# Mutations in a minibinder against an Azospirillum YfiR family protein

Target, a YfiR family protein from Azospirillum: MALGLALALAGVPGAGGGVGAASAEPLEAAVKATFLYKFIAFVSWPQTAFAAADSPFRLCVEGSDPFGELLDRAVAGQSAGGRPIELVRRPQFEKGAGCHVLYGTAPMDRLRGEPVLTVSDADAPGGSGAGAVITFMLREDRVRFVIDAAAAQDNRLAISSKLMSLAVRQ

Starting binder: MADEVRVAVVDFGDDDDLERQRIARRPAELPPRERAVAEEAIREYRASGSDEEVSIHRFRLPDGSRRLVFLQRPAPA

A model of the two together, with the target as the first chain:
Amino acid sequence: MALGLALALAGVPGAGGGVGAASAEPLEAAVKATFLYKFIAFVSWPQTAFAAADSPFRLCVEGSDPFGELLDRAVAGQSAGGRPIELVRRPQFEKGAGCHVLYGTAPMDRLRGEPVLTVSDADAPGGSGAGAVITFMLREDRVRFVIDAAAAQDNRLAISSKLMSLAVRQ
Amino acid sequence: MADEVRVAVVDFGDDDDLERQRIARRPAELPPRERAVAEEAIREYRASGSDEEVSIHRFRLPDGSRRLVFLQRPAPA
Repeated sequence: MALGLALALAGVPGAGGGVGAASAEPLEAAVKATFLYKFIAFVSWPQTAFAAADSPFRLCVEGSDPFGELLDRAVAGQSAGGRPIELVRRPQFEKGAGCHVLYGTAPMDRLRGEPVLTVSDADAPGGSGAGAVITFMLREDRVRFVIDAAAAQDNRLAISSKLMSLAVRQ
Repeated sequence: MADEVRVAVVDFGDDDDLERQRIARRPAELPPRERAVAEEAIREYRASGSDEEVSIHRFRLPDGSRRLVFLQRPAPA
């Protein structure tokens, strides 16, 4: 009659905690973080996206952060167009928050028309954010991406033909 | 299962070659040039005594190109 181990089911209540959270492998996340920085050289923002000639370039991570310190260390000592890079992490960014790049997995349509390079991730546990300009994906041990040119145009971003040619067709 | 260090080698130079990136479960799976850089990064990491889960190493090759190497140490057995 002893159900003695009913509480032993304290087995793994934090179930998906460890593994399911970000789900990105550390190396894959490191490469994606590097690409976030590298994309900047291939994209042009309107001057109105910057408050002043010396304003920082703002790289934003919305919601779950798969990169952690990898992003900080990958961009350490780097600049973008002569601007220092500012990393900002928040659960959510509203319109007008001043992001130049925004990585996240929430729907991106709310940011349409803002001069923001929206980046999402098809490998994220909850799926990618709809309407992102760039979406990461893993393909045969490589980080690849697709580009939505219409979304880029709506956000008044010019993407170089070189970056467009490197994107997976979609 | 294995003691092998997982490795990612990314071109991080001014040549804008985003296609030269490899993620491998073992350095031996990399093309020869990237493998040599990964092996050097592993030697540096071992010599440093660092216990970071992921380490970052920067290299300039003789042709002037640059590589960024990420090493992930194996999980404890």

All structures and effects on binding described here were computed by a prediction model rather than measured.

1. Checked in silico, D17E looked neutral for binding, and the starting design remained the parent. Neither acidic side chain made steady contact with the target from this loop position, although the binder's pose shifted.

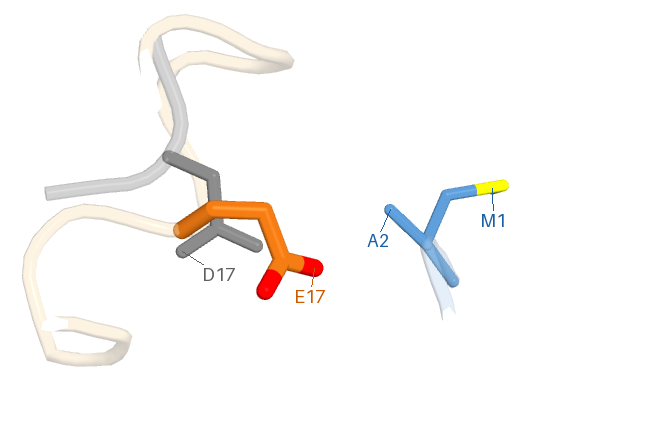
D17E near target M1 and A2, with the old binder laid onto the new pose; close-ups show old side chains in gray, new ones in orange and target residues in blue. In every panel, a dashed line is a polar contact in that particular model; the description keeps to bonds found in a majority of the models.

2. With I23F and Q72L, the predicted association deteriorated. In the parent, I23 in strand 2 lay against target L27, E28 and V31, and Q72 in strand 4 against target P26 and L27. The variant could not be placed reliably, so neither the bulkier ring nor the lost amide could be singled out.

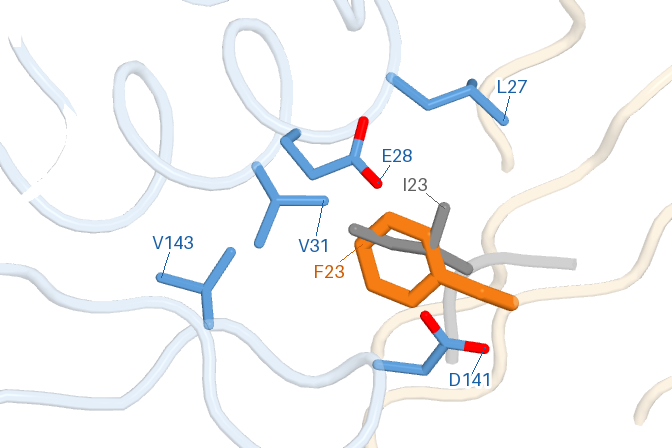
I23F with target L27, E28, V31, D141 and V143.

3. The predicted interaction between the target and the S55E variant suffered. S55, in strand 3, had only grazed target R73. A glutamate might have paired with that arginine, but no dependable pose emerged, and the contacts did not explain the loss.

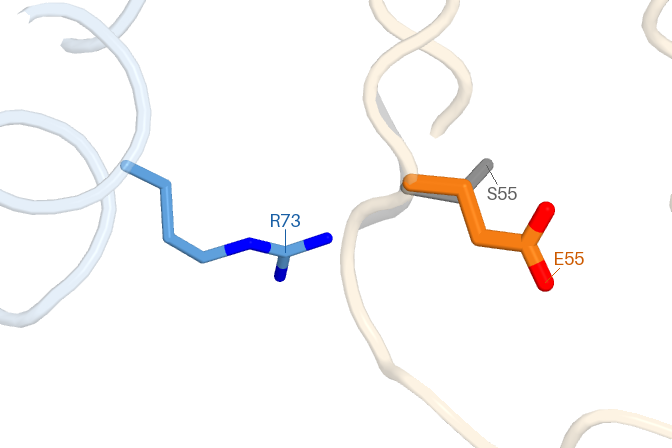
S55E with target R73, the variant laid onto the parent's pose.

4. Q21N was predicted to help binding greatly and became the parent. Like glutamine, this strand 2 asparagine contacted target F35, R142 and V143 and hydrogen-bonded to the V143 backbone, but it also reached target V31. The pose shifted, binder D16 formed a salt bridge with target K38, and binder L18 gained target F39 and F145. The shorter amide probably let the binder seat more closely.

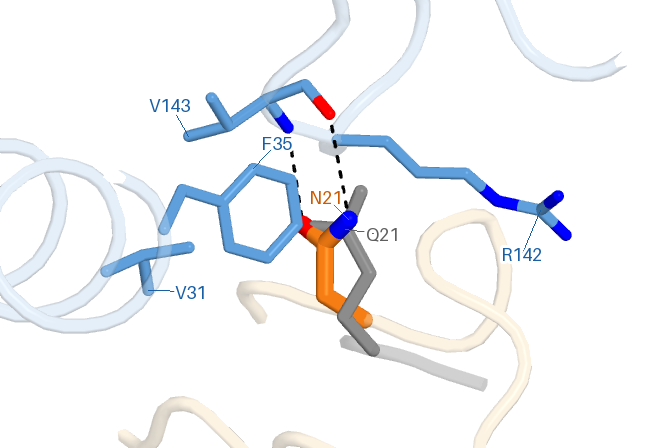
Q21N with target V31, F35, R142 and V143.

5. Checked in silico, V7S with L18E looked like a large downgrade. Position 7, in strand 1, only brushed target L27 with either side chain. Loop residue L18 had nestled among target F35, K38, F39, F145 and L166, whereas glutamate merely grazed target R142. The pose moved, breaking the D16 salt bridge and separating binder N21 from target V31 and R142. A charge in this largely hydrophobic patch was the likelier cause, though it was not tested alone.

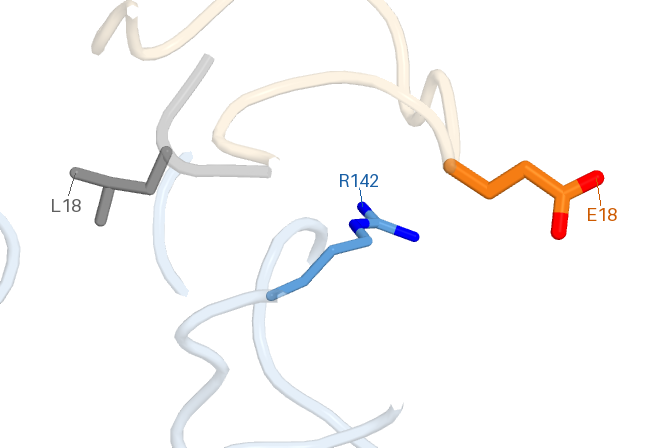
L18E with target R142, the old binder laid onto the new pose.

6. With V10I and F70L, the modelled association weakened. In strand 1, I10 added target T34 and F35 to valine's contact with V31. In strand 4, L70 added target V31 to phenylalanine's contact with A30. The binder shifted, gaining contacts to target P26 and R73 while its I23 left target L27. Extra contacts evidently did not guarantee a better fit.

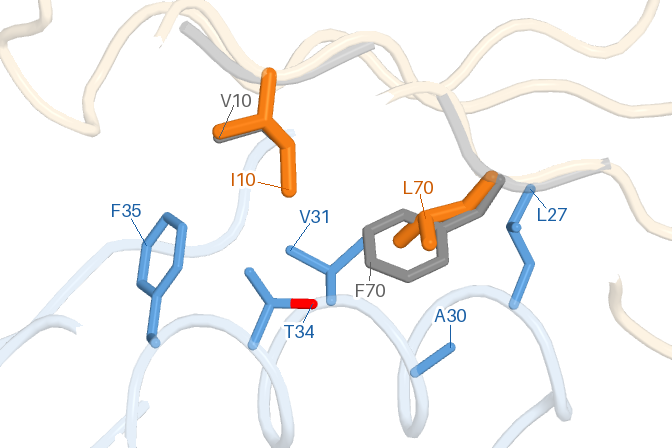
F70L and V10I with target L27, A30, V31, T34 and F35, the old binder laid onto the new pose.

7. The predicted interaction between the target and the F12D/N21M variant suffered severely. In strand 1, F12 had lightly touched target T34 and K38, and D12 instead hydrogen-bonded to target Y37. M21 lay against target F35 and K38, giving up V31, R142 and V143. In the shifted pose, binder L18 also lost target F39 and F145. Methionine's inability to replace the amide's hydrogen bond to V143 plausibly contributed.

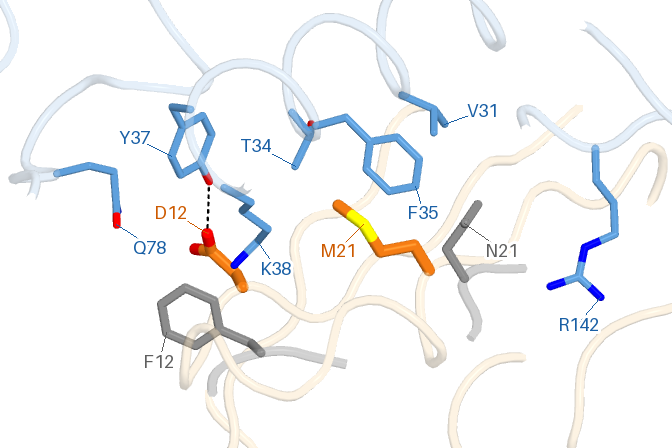
N21M and F12D with target V31, T34, F35, Y37, K38, Q78 and R142.

8. R6K with R20E was predicted to help binding, and both were carried into the parent. Loop residue K6 kept arginine's contacts with target E25 and L27 but lost the salt bridge to E28. In strand 2, R20 had lacked a steady partner, whereas E20 formed salt bridges with target R142 and R144, the probable source of the gain. The backbone of binder N21 also bonded to target R142, and binder V54 reached target L27. However, binder L18 lost target F39 and F145, and binder R66 approached the like-charged target K38.

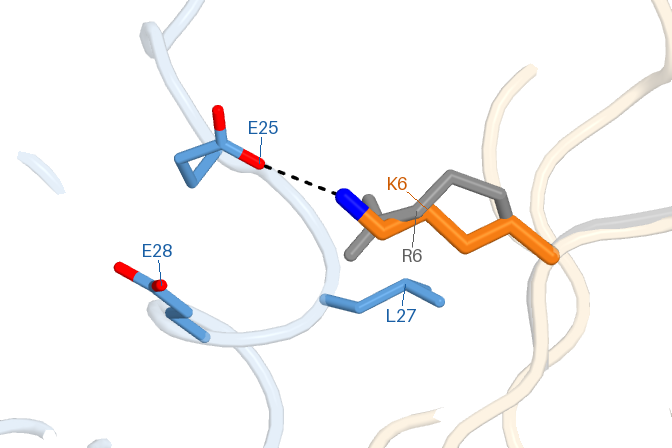
R6K with target E25, L27 and E28.

9. Checked in silico, I42V with Q72L looked like a large downgrade. Position 42, in the binder's first helix, made no steady target contact, and L72 touched target P26 and L27 as glutamine had. The pose shifted and binder V54 lost target L27, but these small differences hardly explained the size of the drop.

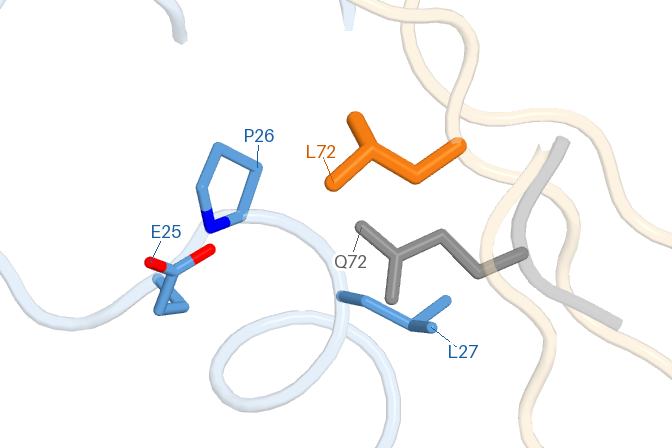
Q72L with target E25, P26 and L27.

10. With E20Y, the predicted association deteriorated. Tyrosine only skimmed target R142, where glutamate had paired with both R142 and R144. This single mutation supported the inference that negative charge at position 20 was useful.

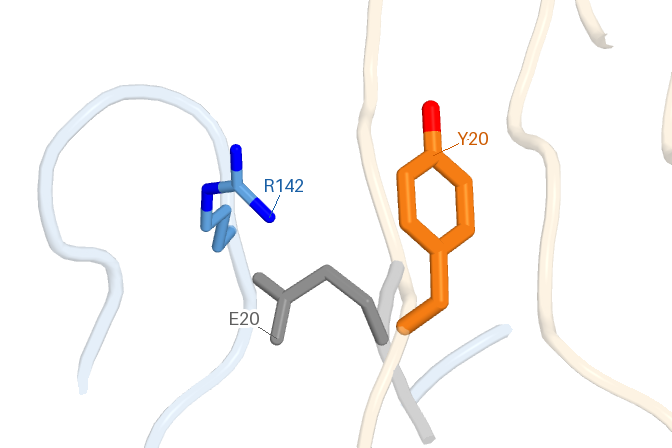
E20Y with target R142, the old binder laid onto the new pose.

11. The modelled interaction between the target and the N21D variant suffered greatly. Aspartate retained target V31, F35 and the hydrogen bond to the V143 backbone, and added a salt bridge to R144, but lost its contacts with R142. Binder L18 regained target F39, while binder V54 lost target L27. The cost of partly burying a charge beside hydrophobic residues may have outweighed the new ion pair.

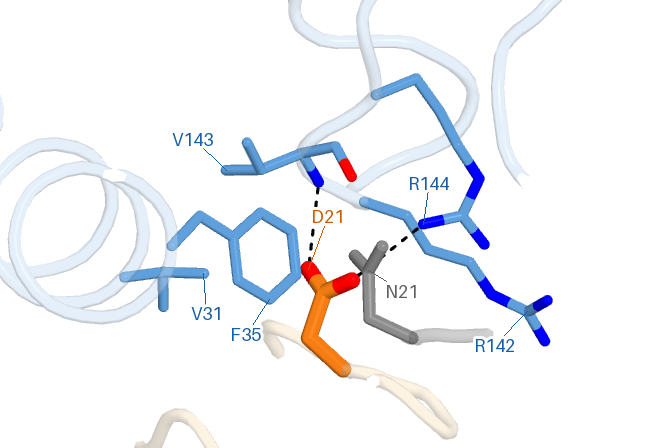
N21D with target V31, F35, R142, V143 and R144.

12. R58D seemed not to matter for predicted binding and was not retained. R58, in strand 3, had been in marginal contact with target R73, and aspartate found no steady partner. A new hydrogen bond from the backbone of binder D16 to target K38 brought no evident benefit.

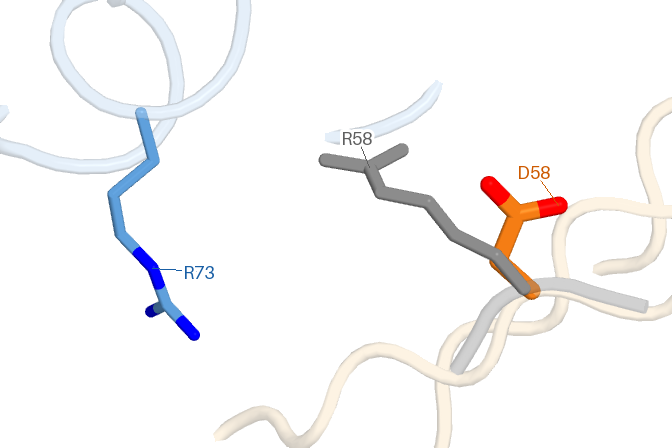
R58D with target R73.

13. Checked in silico, E19D with E52L looked far less favorable for binding. E19, in strand 2, had only brushed target L166, while loop residue E52 had formed a salt bridge with target R73. Leucine could not supply that pairing, a possible cause, but the variant's pose was too uncertain to separate the mutations' effects.

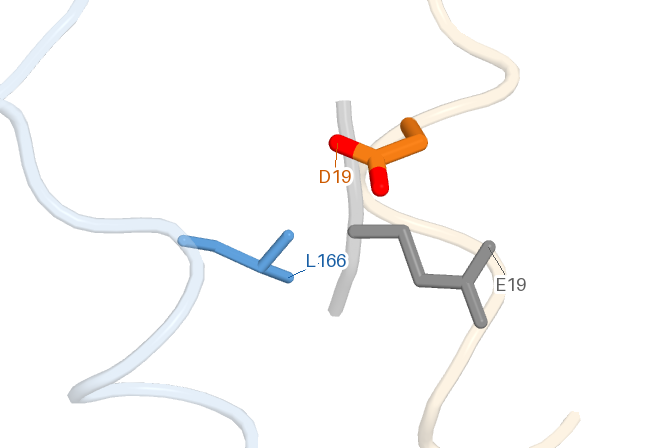
E19D with target L166.

14. With Q72I, the predicted association deteriorated sharply, and no reliable pose remained. Glutamine had rested on target P26 and L27. Together with the paired Q72L variants, this suggested that the position needed a flexible, polar side chain despite its hydrophobic neighbors.

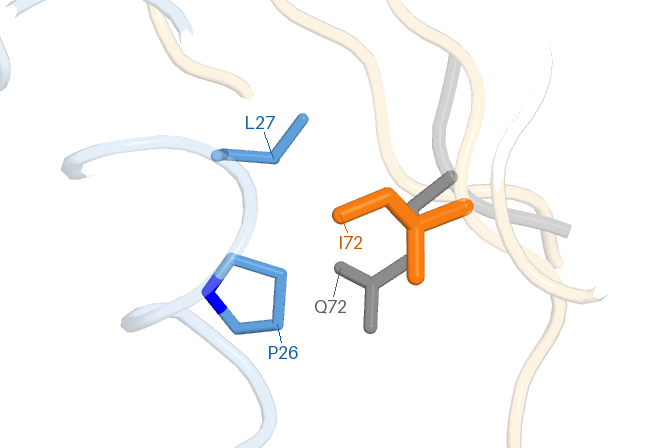
Q72I with target P26 and L27.

15. The predicted interaction between the target and the D16G/R22Q variant benefited, and this became the parent. In strand 2, R22 had placed a positive charge close to target R142, whereas Q22 lay against that arginine and hydrogen-bonded to it. G16 gave up the salt bridge to target K38, but binder R66 no longer crowded that lysine, and binder F70 gained target V31. Relief of charge repulsion was a likely explanation, although neither mutation was tested alone.

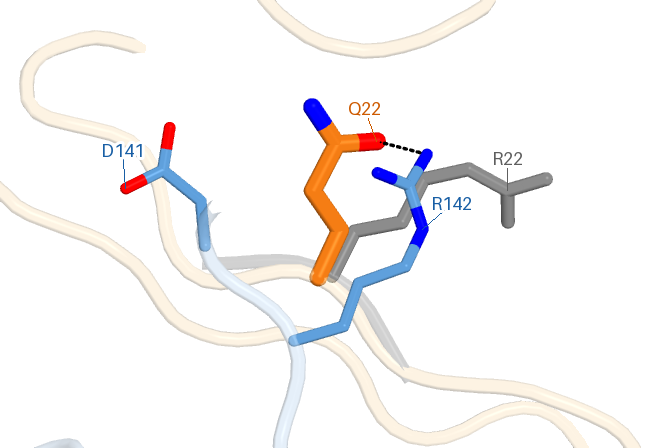
R22Q with target D141 and R142.

16. N21H with I56M was predicted to hurt binding badly. Histidine kept asparagine's contacts and added a hydrogen bond from its backbone to target R142. In strand 3, M56 extended isoleucine's contact with target R73 to A74. However, the pose shifted: binder F12 gained target T34, but V10 lost target V31, E20 its salt bridge to target R144, and Q22 its hydrogen bond to target R142. The larger ring may have displaced its neighbors.

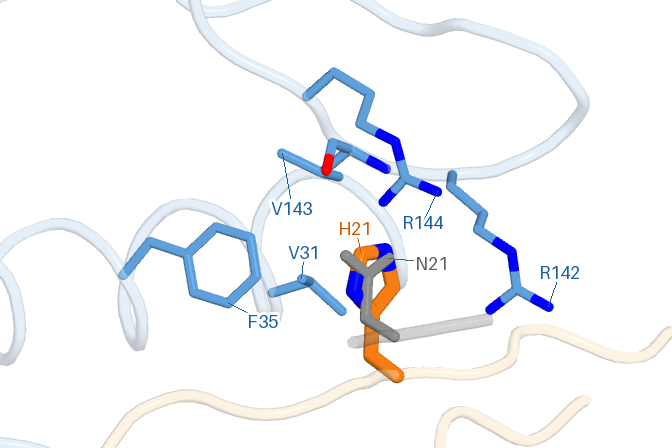
N21H with target V31, F35, R142, V143 and R144.

17. Checked in silico, N21P with Q72L looked like a large downgrade, and the binder could not be docked reliably. Proline lacked the amide that had bonded to target V143 and may have distorted strand 2. Leucine again replaced the glutamine beside target P26 and L27, so either mutation could have been responsible.

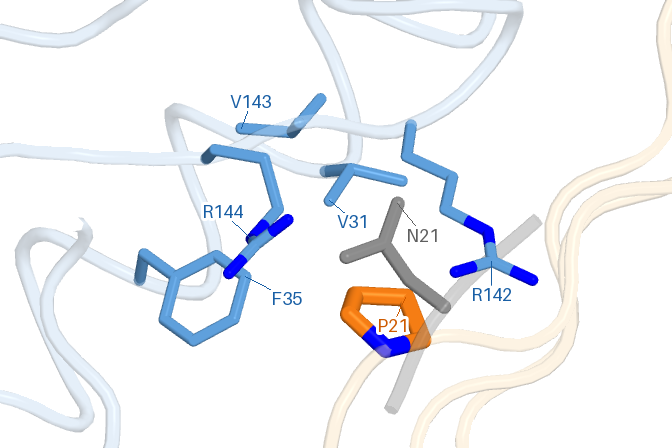
N21P with target V31, F35, R142, V143 and R144.

18. With D17V and V54I, the predicted association held steady, and the parent was kept. D17 by now touched target F42 and formed a salt bridge with target K162; valine contacted both without the ion pair. In strand 3, I54 preserved valine's contacts with target P26 and L70 and its backbone hydrogen bond to target R73. Binder F70 lost target V31, with no clear net cost.

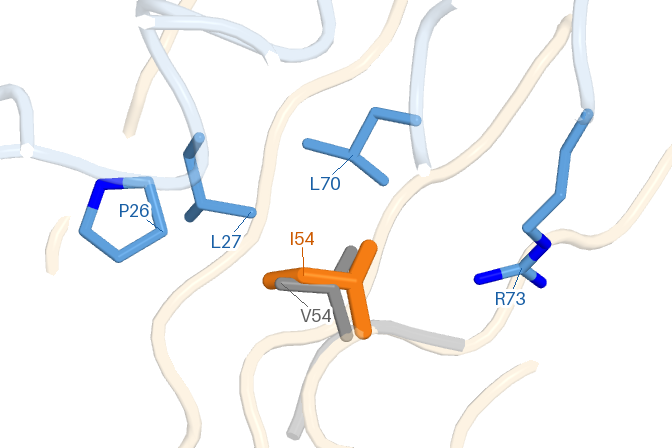
V54I with target P26, L27, L70 and R73.

The best design was variant 15, which carried R6K, D16G, R20E, Q21N and R22Q. It was predicted to bind far better than the starting design, with a confidently modelled interface.

Final binder: MADEVKVAVVDFGDDGDLEENQIARRPAELPPRERAVAEEAIREYRASGSDEEVSIHRFRLPDGSRRLVFLQRPAPA

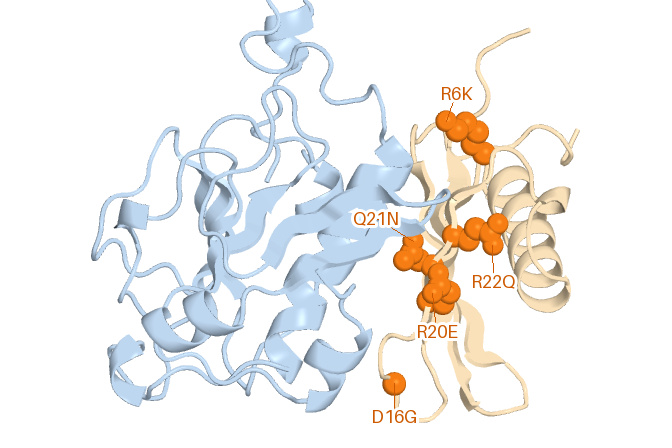
The final complex, with the target in pale blue, the binder in pale orange and side chains that differ from the start as orange spheres.

Overall, the predictions favored a binder whose strand 2 complemented the target's R142–R144 strand. They preferred an acid at position 20 to pair with the arginines, a small neutral amide at 21 to bond to the V143 backbone beside V31 and F35, and probably a neutral hydrogen-bonding residue at 22. Hydrophobic binder residues covered the target's helices: A8 and I23 on L27, V10 on V31, L18 on F35, F70 on A30 and V31, and V54 on P26 and L70. The favored design also retained the polar Q72 beside target P26 and L27, and the acidic E52 opposite target R73.

The predictions argued most directly against a negative charge at binder position 21, isoleucine at 72, tyrosine at 20 and glutamate at 55. Paired mutations also cautioned against a charge at 18, bulkier residues or proline at 21, leucine at 52 or 72, and positive charge next to target R142. Positions 17 and 58 appeared tolerant of the substitutions tried.